# Predicted effects of sequence changes in a nanobody against a YCII-related domain protein

## Target and site

The target was the YCII-related domain-containing protein from Duganella guangzhouensis, possibly represented here by a single domain of the full protein.

Target sequence: MTRVTFLARRSVMPTTKYVLFYKPDPAAFPKAGALFPSHVAHFSAFREQGRLISFGAFADLVGHGSMGIFPSKADAEEFVKNDPFVKEGIVATHEIREWTDSVG

The binder was a nanobody, a single antibody domain that reaches its target mainly through three loops, CDR1, CDR2 and CDR3.

Starting nanobody sequence: QVQLVESGGGSVQPGESLRLSCQASGRTVEWMTVAWYRQAPGKQRELVARIMFLDITEYGDSAWGRFTISRDNTRNTVYLQMTSLNVEDTAVYYCNGEAASDEDLTKVVDYWGRGTQVTVSS

Computed backbone of the complex, before any changes:
């Protein structure tokens, strides 16, 4: 019986991320399909530039909306500012919360 | 250019069924919100049924329980299956599509078909 003990602990430095939450406006939701390709182009460009870590929808899209994870508050704010879903009123409200990422 | 062409209208007797079709060209129906509206003479246009993003559907009060909207992406067509028709269903039925503008893909515009007549009479 042999236990493998880690000889050195990995240095864990929590990182700060910013979580953007979108909540849709039910009255404007009919526009979502038409604008979905441009919304995809928007978040794809951010990801390619290293300005977006992850973006996705909750299973209950109408009730819980969607969220994205950003490396900086400025990236999250610029994302909201230029998102077709925001400009065309599909997103009723948004919130950016600072988040400590314990895994990296 | 986006075009919507309705078909399937006609004259039927009360209690019968019809299926209306709205075939789109110039854009896939997958990314559109497609709705059926109707207008009887002297009345305002009213929503009958709508199919939205992720096939979320909405029905007007007059259609609830009797009509079904559906989408067939392979035929680029949206259907309205109407059952238990009555004389109050007599109207011109219009297909409406909300899609991205050809000039600015970040803007939504409405596209309308010319309409198809449904007449229910004994």
């Amino acid at each position: 019986m042999t236990r493998v003990t880690f000889l050195a602990r990995r240095s864990v430095m929590p990182t700060t991320k910013y979580v953007l939450f979108y909540k849709p406006d039910p009255a404007a939701f009919p526009k979502a399909g038409a604008l979905f390709p441009s919304h995809v182009a928007h978040f794809s460009a951010f990801r390619e530039q290293g300005r977006l870590i992850s973006f996705g929808a909750f299973a209950d899209l109408v009730g819980h909306g969607s969220m994205g994870i950003f490396p900086s508050k400025a990236d999250a704010e610029e994302f909201v500012k230029n998102d077709p879903f925001v400009k065309e009123g599909i997103v009723a409200t948004h919130e950016i919360r600072e988040w400590t990422d314990s895994v990296g | 250019q986006v075009q919507l062409v309705e078909s399937g209208g006609g004259s039927v007797q009360p209690g019968e069924s019809l299926r209306l079709s709205c075939q789109a060209s110039g854009r896939t129906v997958e990314w559109m919100t497609v709705a059926w509206y109707r207008q009887a003479p002297g009345k305002q246009r009213e929503l009958v049924a709508r199919i939205m993003f992720l096939d979320i559907t909405e029905y007007g009060d007059s259609a609830w329980g009797r009509f079904t909207i559906s989408r067939d992406n392979t035929r680029n067509t949206v259907y309205l299956q109407m059952t238990s028709l009555n004389v109050e269903d007599t109207a011109v039925y219009y297909c409406n599509g909300e899609a991205a503008s050809d000039e600015d893909l970040t803007k939504v515009v409405d596209y309308w078909g010319r309409g198809t007549q449904v007449t229910v009479s004994s």

Residues in both chains were numbered sequentially from the first one shown, not by an antibody numbering scheme. The structures were computed, and every effect on binding reported here likewise came from a structure prediction model, not from a laboratory test.

The site on the target was helical. One stretch, from Phe29 to Ser38, formed most of it, with Leu61 and Val62 on one side and Pro84, Lys87 and Glu88 on another. Much of this surface was greasy (Phe29, Ala32, Phe36, Leu61), while Lys31, Lys87 and Glu88 supplied charge.

In the starting model, the binder's CDR1 placed Trp31 against target Phe36 and Pro37, with a backbone-to-backbone hydrogen bond to Ala34. Thr33 contacted Pro30 and hydrogen-bonded to its backbone. In CDR2, Phe53 sat among Phe29, Ala32, Gly33, Phe36 and Leu61, flanked by Met52 on Pro30 and Ile56 on Phe29. In CDR3, Thr106 met Pro84, Lys107 formed a salt bridge with Glu88, and Val108 lay against Lys31, Ala34 and Leu35. This design was the first incumbent, the running best with which each mutant was compared.

## T106E

The T106E mutant, altered in CDR3, showed no clear change in predicted binding, and the incumbent stayed. Thr106 had rested against target Pro84. Glu106 kept that contact and added a salt bridge with Lys87. The opposite charges were a sensible match, but a salt bridge at a water-exposed edge often adds little, which may be why the gain did not register.

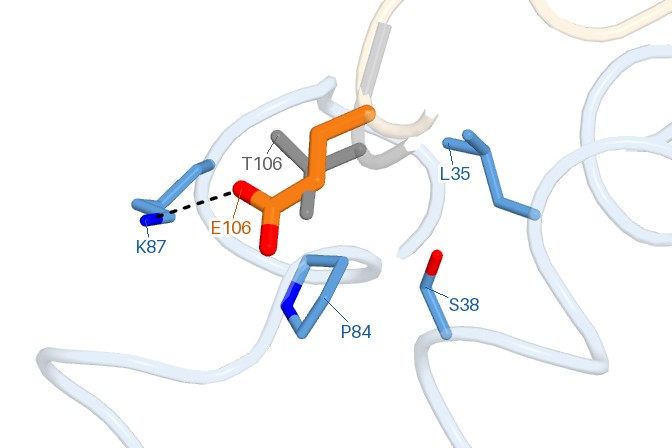
Close-up of T106E near target residues Leu35, Ser38, Pro84 and Lys87, with the old side chain in gray, the new one in orange and the target's residues in blue. Here and below, any dashes link polar atoms that lie close in one sampled model; only those that persist from model to model count as bonds in the text.

## L105F

The L105F change, one position earlier in CDR3, left predicted binding about where it was, so the incumbent was retained. Leu105 had made only slight contact with target Leu35 and Ser38. The larger Phe105 settled against Ser38. A small polar serine offers an aromatic ring little to grip, a plausible reason for the flat result.

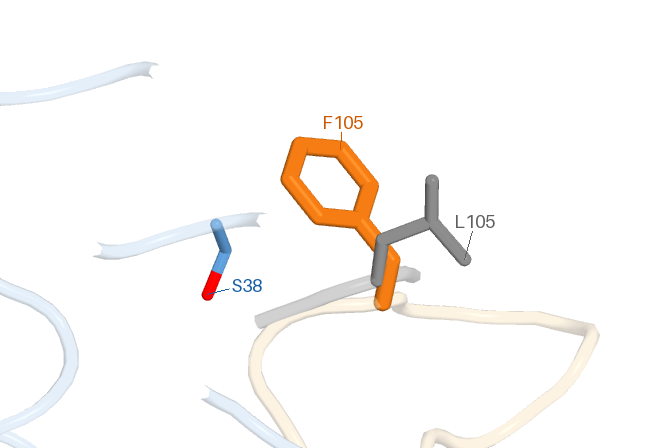
Close-up of L105F beside target residue Ser38.

## T33S, S101D and L105P

This mutant combined T33S in CDR1 with S101D and L105P in CDR3. It was predicted to bind about as well as the incumbent, which was not replaced. Ser33 preserved both the contact with target Pro30 and the hydrogen bond to its backbone, as expected of a residue that keeps threonine's hydroxyl group. Position 101 had no steady contact with the target before or after. Pro105 made a hydrogen bond to Ser38 through its own backbone. With three changes made together, small opposing effects could not be ruled out.

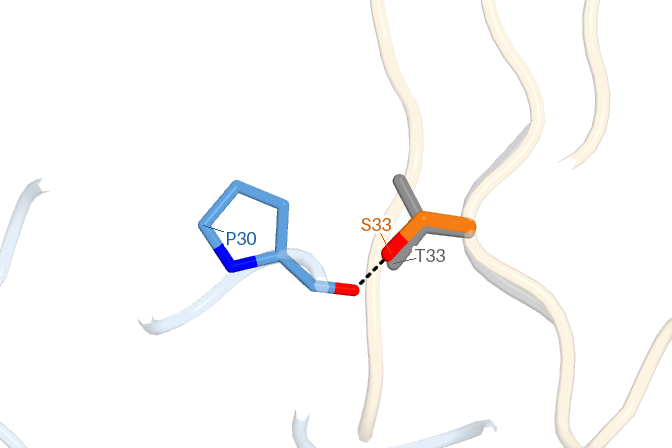
Close-up of T33S beside target residue Pro30.

## L105N

For L105N, predicted binding was again essentially the same, and the incumbent held its place. Leu105 had only grazed target Leu35 and Ser38, and Asn105 did likewise. Exchanging a greasy side chain for a polar one seemed to matter little here, probably because neither was deeply engaged.

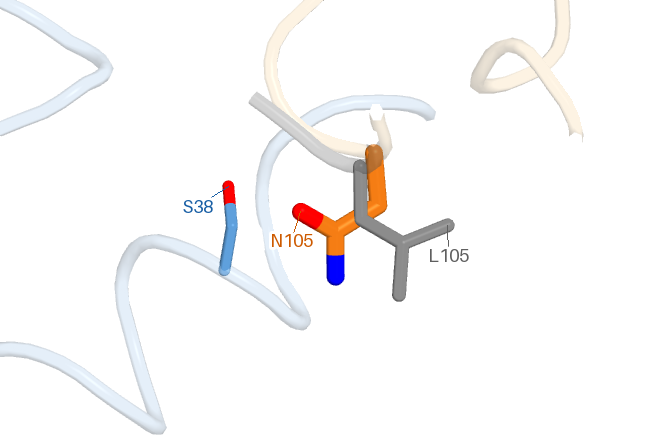
Close-up of L105N beside target residue Ser38.

## F53W, L105P and T106S

This mutant carried F53W in CDR2 together with L105P and T106S in CDR3. It was predicted to bind worse than the incumbent and was set aside. Phe53 had been the most widely engaged side chain, touching target Phe29, Ala32, Gly33, Phe36 and Leu61, while Thr106 had met Pro84. The model gave no dependable placement for the mutant, so its new contacts could not be read. The bulkier Trp53 may have fitted poorly among those residues, but the three changes were not separated.

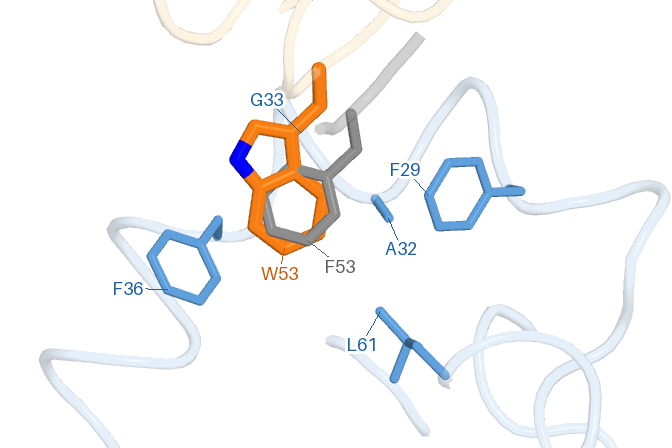
Close-up of F53W near target residues Phe29, Ala32, Gly33, Phe36 and Leu61.

## T106L

The T106L mutant was predicted to bind about as tightly as the incumbent, which remained in place. Leu106 stayed against target Pro84, as Thr106 had. Elsewhere, the salt bridge between the binder's Lys107 and the target's Glu88 disappeared. That its loss brought no visible penalty suggested a modest contribution from this charge pair, or one offset by the greasier Leu106.

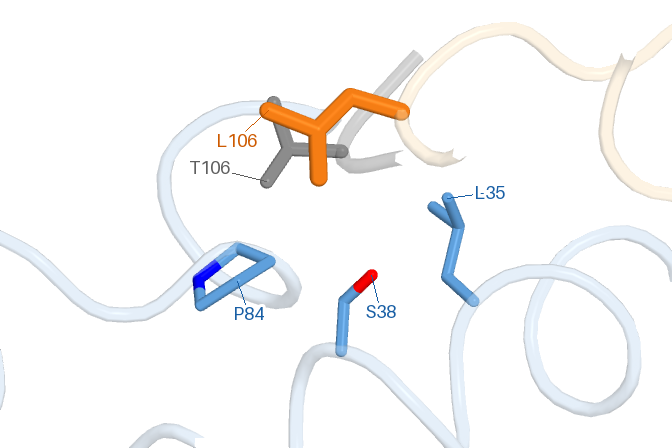
Close-up of T106L near target residues Leu35, Ser38 and Pro84.

## T33W, A99F and K107T

Here T33W in CDR1 was joined by A99F and K107T in CDR3. Predicted binding was far weaker, and the incumbent was kept. Thr33 had hydrogen-bonded to the backbone of target Pro30, Ala99 had lightly touched Ala34, and Lys107 had paired with Glu88. No trustworthy arrangement emerged for the mutant. Two small residues had become large aromatic ones, so crowding was a reasonable suspicion, although the lost lysine charge could also have contributed.

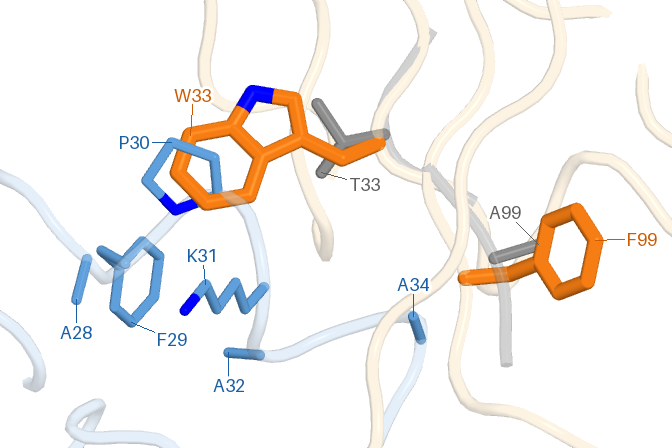
Close-up of T33W and A99F, laid onto the earlier design's pose, near target residues Ala28, Phe29, Pro30, Lys31, Ala32 and Ala34.

## A100N

The predicted effect of A100N was negative, and the incumbent stood. Ala100, in CDR3, had made only light contact with target Ala34. The mutant's position on the target could not be modelled reliably, so there was no new contact to compare. Asparagine is larger and more polar than alanine, and either property may have been unwelcome beside Ala34.

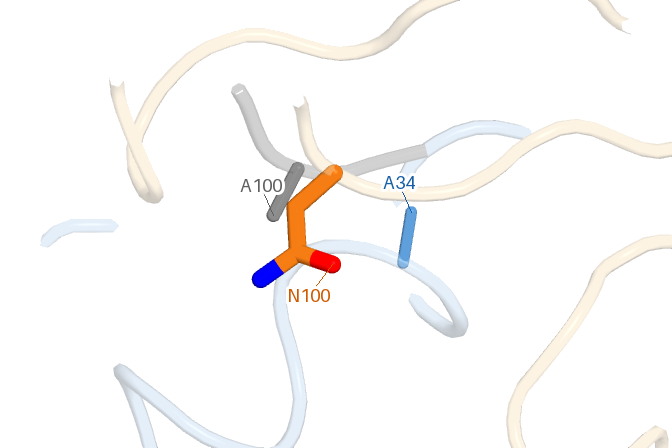
Close-up of A100N beside target residue Ala34.

## V108P

V108P produced no meaningful shift in predicted binding, and the incumbent was unchanged. Val108 had lain against target Lys31, Ala34 and Leu35. Pro108 kept Lys31 and Leu35, gave up Ala34 and reached Glu88. The binder's Glu98 also moved against Lys31, while Trp31 lost its backbone hydrogen bond with Ala34. These gains and losses may have roughly cancelled.

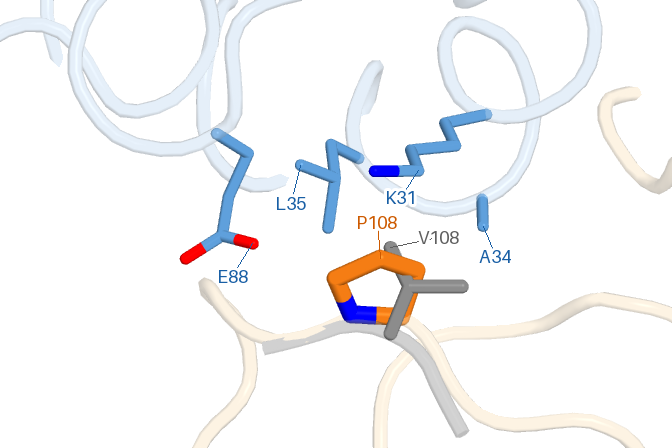
Close-up of V108P near target residues Lys31, Ala34, Leu35 and Glu88.

## R50I, A100R and V108F

This mutant combined R50I in CDR2 with A100R and V108F in CDR3. It was predicted to bind far worse, and the incumbent was not displaced. Arg50 had no steady contact with the target, Ala100 touched Ala34 lightly, and Val108 was engaged with Lys31, Ala34 and Leu35. The mutant had no credible modelled pose. Both CDR3 changes introduced much larger side chains, which may have crowded the interface, but the harm could not be assigned to any one change.

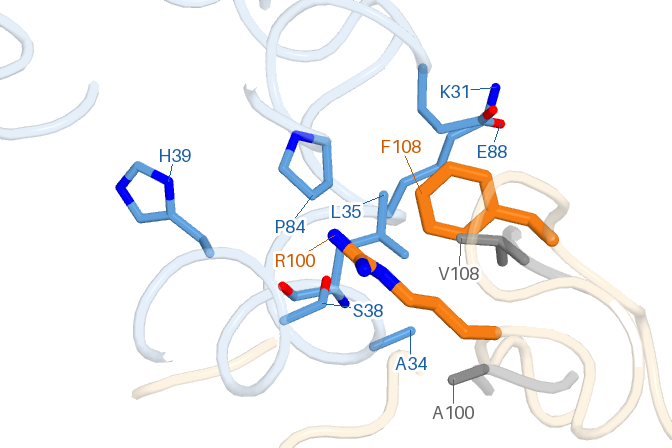
Close-up of V108F and A100R, laid onto the earlier design's pose, near target residues Lys31, Ala34, Leu35, Ser38, His39, Pro84 and Glu88.

## F53L, I56W and T106D

F53L and I56W in CDR2 were paired with T106D in CDR3. The mutant's predicted binding was much weaker than the incumbent's, and none of its changes was carried forward. Phe53 had occupied the greasy patch around target Phe36, Ile56 had leaned on Phe29, and Thr106 had met Pro84. Since the modelled complex was unreliable, the replacement contacts remained unknown. Trp56 was far bulkier than isoleucine and may not have been accommodated, though this mutant alone could not show which change did the damage.

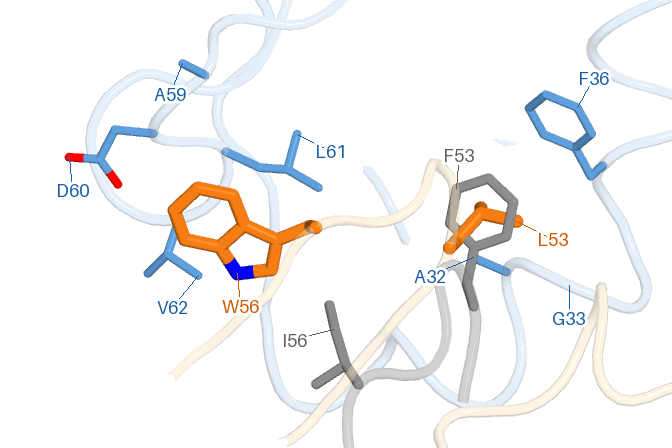
Close-up of F53L and I56W near target residues Ala32, Gly33, Phe36, Ala59, Asp60, Leu61 and Val62.

## F53L

Made alone, F53L was predicted to bind more tightly, and the mutant became the new incumbent. Leu53 retained the contacts with target Phe29, Ala32, Gly33 and Phe36 but gave up Leu61. Nearby, the binder's Met52 gained contact with Phe29. The smaller, still greasy side chain may have suited this patch better than the bulky ring. The result also implied that F53L was not by itself the cause of the preceding mutant's poor showing.

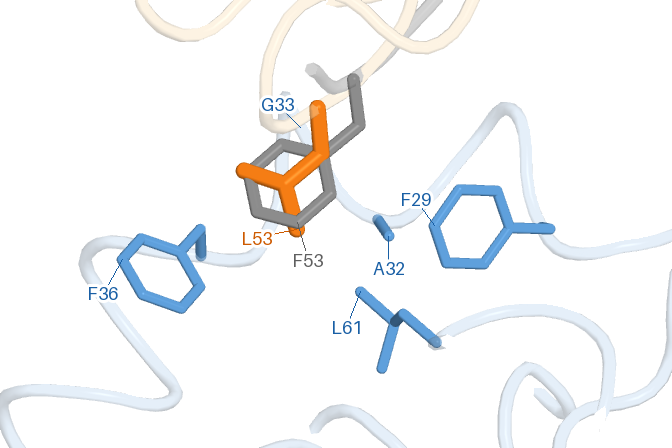
Close-up of F53L near target residues Phe29, Ala32, Gly33, Phe36 and Leu61.

## L54F

Adding L54F to the Leu53 design had a positive predicted effect, so the incumbent now carried both F53L and L54F. Leu54, in CDR2, had only brushed against target Leu61. Phe54 lay firmly against both Phe36 and Leu61. A larger aromatic side chain probably covered more of the greasy surface here.

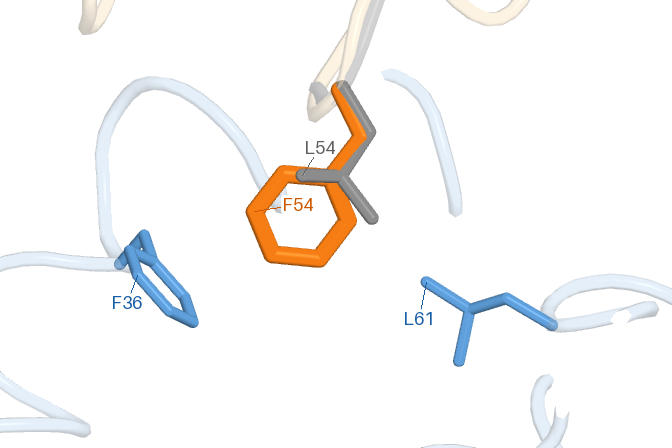
Close-up of L54F near target residues Phe36 and Leu61.

## T33I, L53F and A99F

This mutant joined T33I in CDR1, L53F in CDR2 and A99F in CDR3, with L53F restoring the original residue at position 53. It was predicted to bind far worse, and the incumbent was retained. The model offered no reliable pose. Ile33 lacked the hydroxyl group through which Thr33 had bonded to the backbone of target Pro30, a likely loss. The return of Phe53 and the bulk of Phe99 may have mattered as well, and their shares could not be separated.

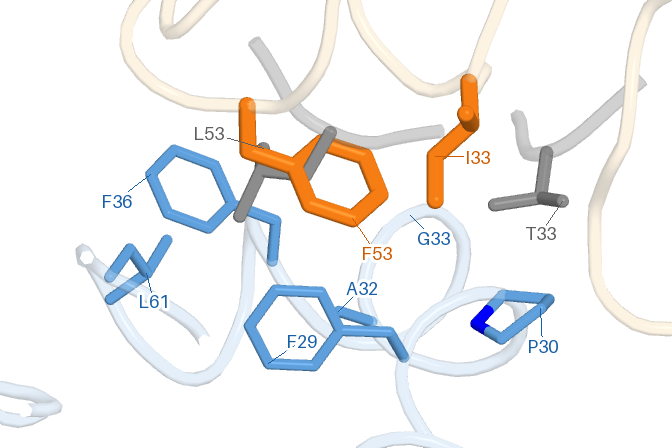
Close-up of L53F and T33I near target residues Phe29, Pro30, Ala32, Gly33, Phe36 and Leu61.

## W31Y

W31Y, in CDR1, was predicted to bind worse than the incumbent, which was kept. The listed contacts did not explain this: Tyr31, like Trp31, met target Phe36 and Pro37 and kept the backbone hydrogen bond with Ala34. Tyrosine's smaller ring system may have covered less of the greasy surface, but that was only an inference.

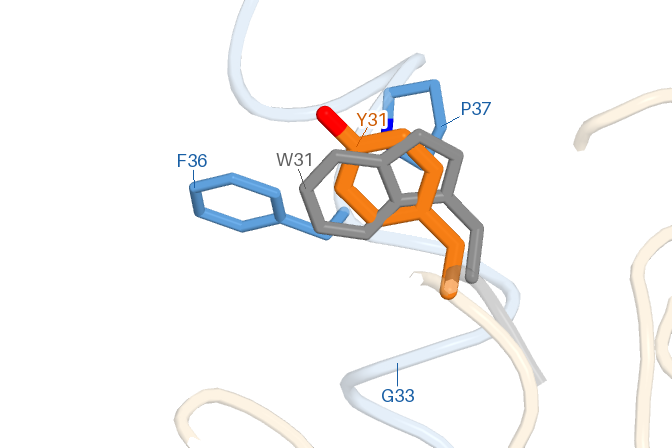
Close-up of W31Y near target residues Gly33, Phe36 and Pro37.

## W31I, T106N and V108I

W31I in CDR1 was combined with T106N and V108I in CDR3. Predicted binding was far weaker, and the incumbent stayed. Ile31 kept target Pro37 but lost Phe36 and the backbone hydrogen bond with Ala34. Asn106 made only passing contact with Leu35, Ser38 and Pro84, whereas Ile108 reproduced valine's contacts with Lys31, Ala34 and Leu35. The loss of a large aromatic side chain at position 31 was the most visible deficit, although the changes were not tested apart.

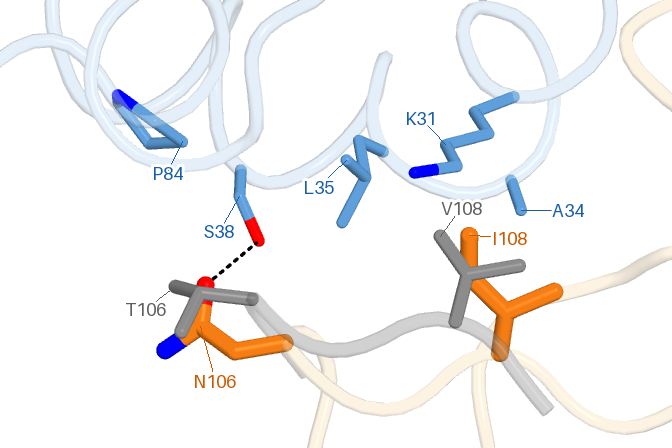
Close-up of V108I and T106N near target residues Lys31, Ala34, Leu35, Ser38 and Pro84.

## L53R

The L53R mutant was predicted to bind far worse, leaving the incumbent in place. Leu53 had lain against target Phe29, Ala32, Gly33 and Phe36. With Arg53, no believable placement was obtained. A positive charge was probably costly to bury in so greasy a patch, where nothing among those neighbors could balance it.

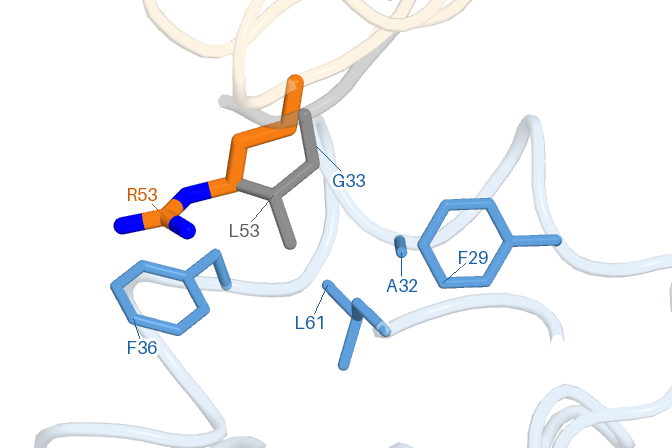
Close-up of L53R near target residues Phe29, Ala32, Gly33, Phe36 and Leu61.

## L53I

For L53I, predicted binding was weaker, and Leu53 was retained in the incumbent. Ile53 touched the same target residues as leucine: Phe29, Ala32, Gly33 and Phe36. However, the binder's Ile56 lost its contact with Leu61. Isoleucine matches leucine in size and greasiness but branches closer to the backbone, and this difference in shape may have disturbed the neighboring fit.

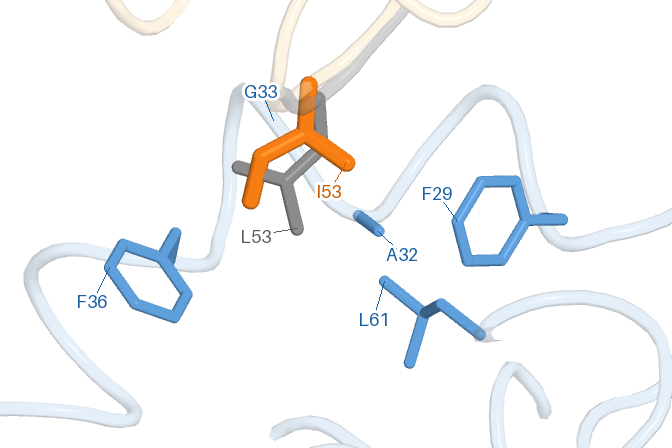
Close-up of L53I near target residues Phe29, Ala32, Gly33, Phe36 and Leu61.

## E98L, L105P and T106E

This mutant placed E98L, L105P and T106E together in CDR3. It was predicted to bind better and became the incumbent, with all three changes added to F53L and L54F. Glu98 had touched target Pro30, Lys31 and Ala34 only lightly, whereas Leu98 lay against Pro30. Pro105 kept the hydrogen bond that the backbone of Leu105 had made to Ser38. Glu106 stayed on Pro84 and formed a salt bridge with Lys87. T106E alone, and L105P within a triple mutant, had been neutral in the starting design. This pointed toward E98L, where a greasy side chain replaced a charged one, but it was never tested alone and a joint effect remained possible.

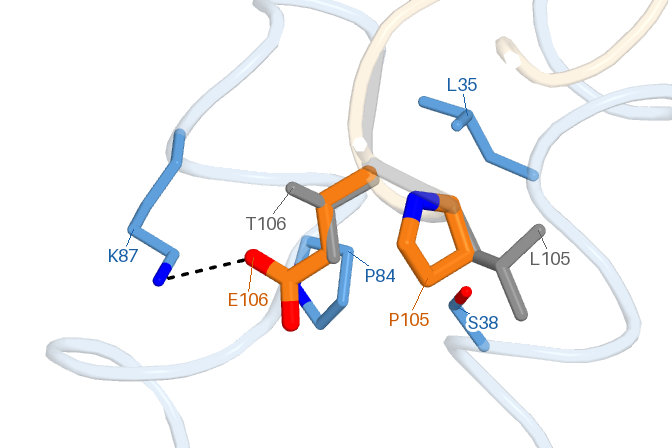
Close-up of T106E and L105P near target residues Leu35, Ser38, Pro84 and Lys87.

## Final design

The last incumbent was the best design overall, and its predicted binding was far stronger than that of the starting nanobody. It carried F53L, L54F, E98L, L105P and T106E.

Final nanobody sequence: QVQLVESGGGSVQPGESLRLSCQASGRTVEWMTVAWYRQAPGKQRELVARIMLFDITEYGDSAWGRFTISRDNTRNTVYLQMTSLNVEDTAVYYCNGLAASDEDPEKVVDYWGRGTQVTVSS

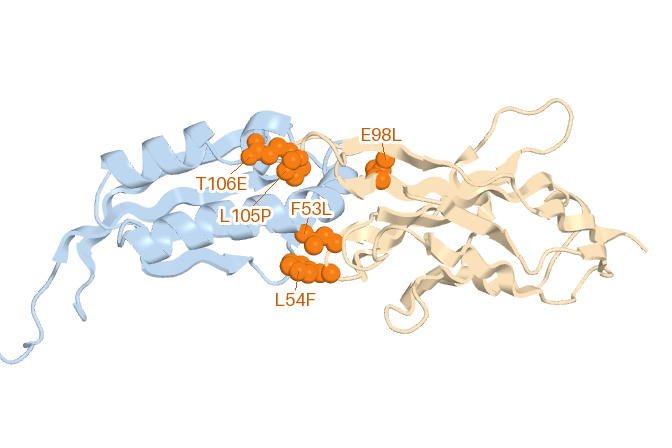
The whole final complex, with the target in pale blue, the binder in pale orange and the side chains that differ from the start shown as orange spheres.

## What this target wanted from a binder

The predictions favored a greasy, closely fitted CDR2 over the patch formed by target Phe29, Ala32, Gly33, Phe36 and Leu61. Position 53 was the most clearly defined: leucine was preferred to phenylalanine and isoleucine, and arginine was strongly disfavored. Tryptophan there appeared only in a weaker triple mutant. Next to it, phenylalanine at 54 was favored for its reach across Phe36 and Leu61. Isoleucine at 56 served well beside Phe29, Leu61 and Val62, and tryptophan was a doubtful substitute, seen only in a failed combination.

In CDR1, the predictions favored keeping Trp31 on Phe36 and Pro37, since even tyrosine was weaker. Position 33 seemed to need a small side chain with a hydroxyl group to bond to the backbone of Pro30. Serine was tolerated within a combination, while tryptophan and isoleucine occurred only in mutants that fared far worse.

CDR3 called for restraint. Leucine at 98 was a promising partner for Pro30, though its benefit was not isolated. Alanine was the safer choice at 100, where asparagine was unfavorable, and probably at 99, where phenylalanine appeared only in failed combinations. Valine at 108 worked well and proline was tolerated, but phenylalanine remained suspect. Position 105 was permissive. At 106, glutamate suited Lys87 and leucine was neutral, but the salt bridge brought no detectable gain by itself. Lys107 matched Glu88 in charge, yet losing that pairing was not always costly.

Overall, the predictions favored greasy side chains of the right shape at the center and complementary charge at the rim. They advised against burying charge at position 53 and against adding bulk where CDR3 ran close to the target.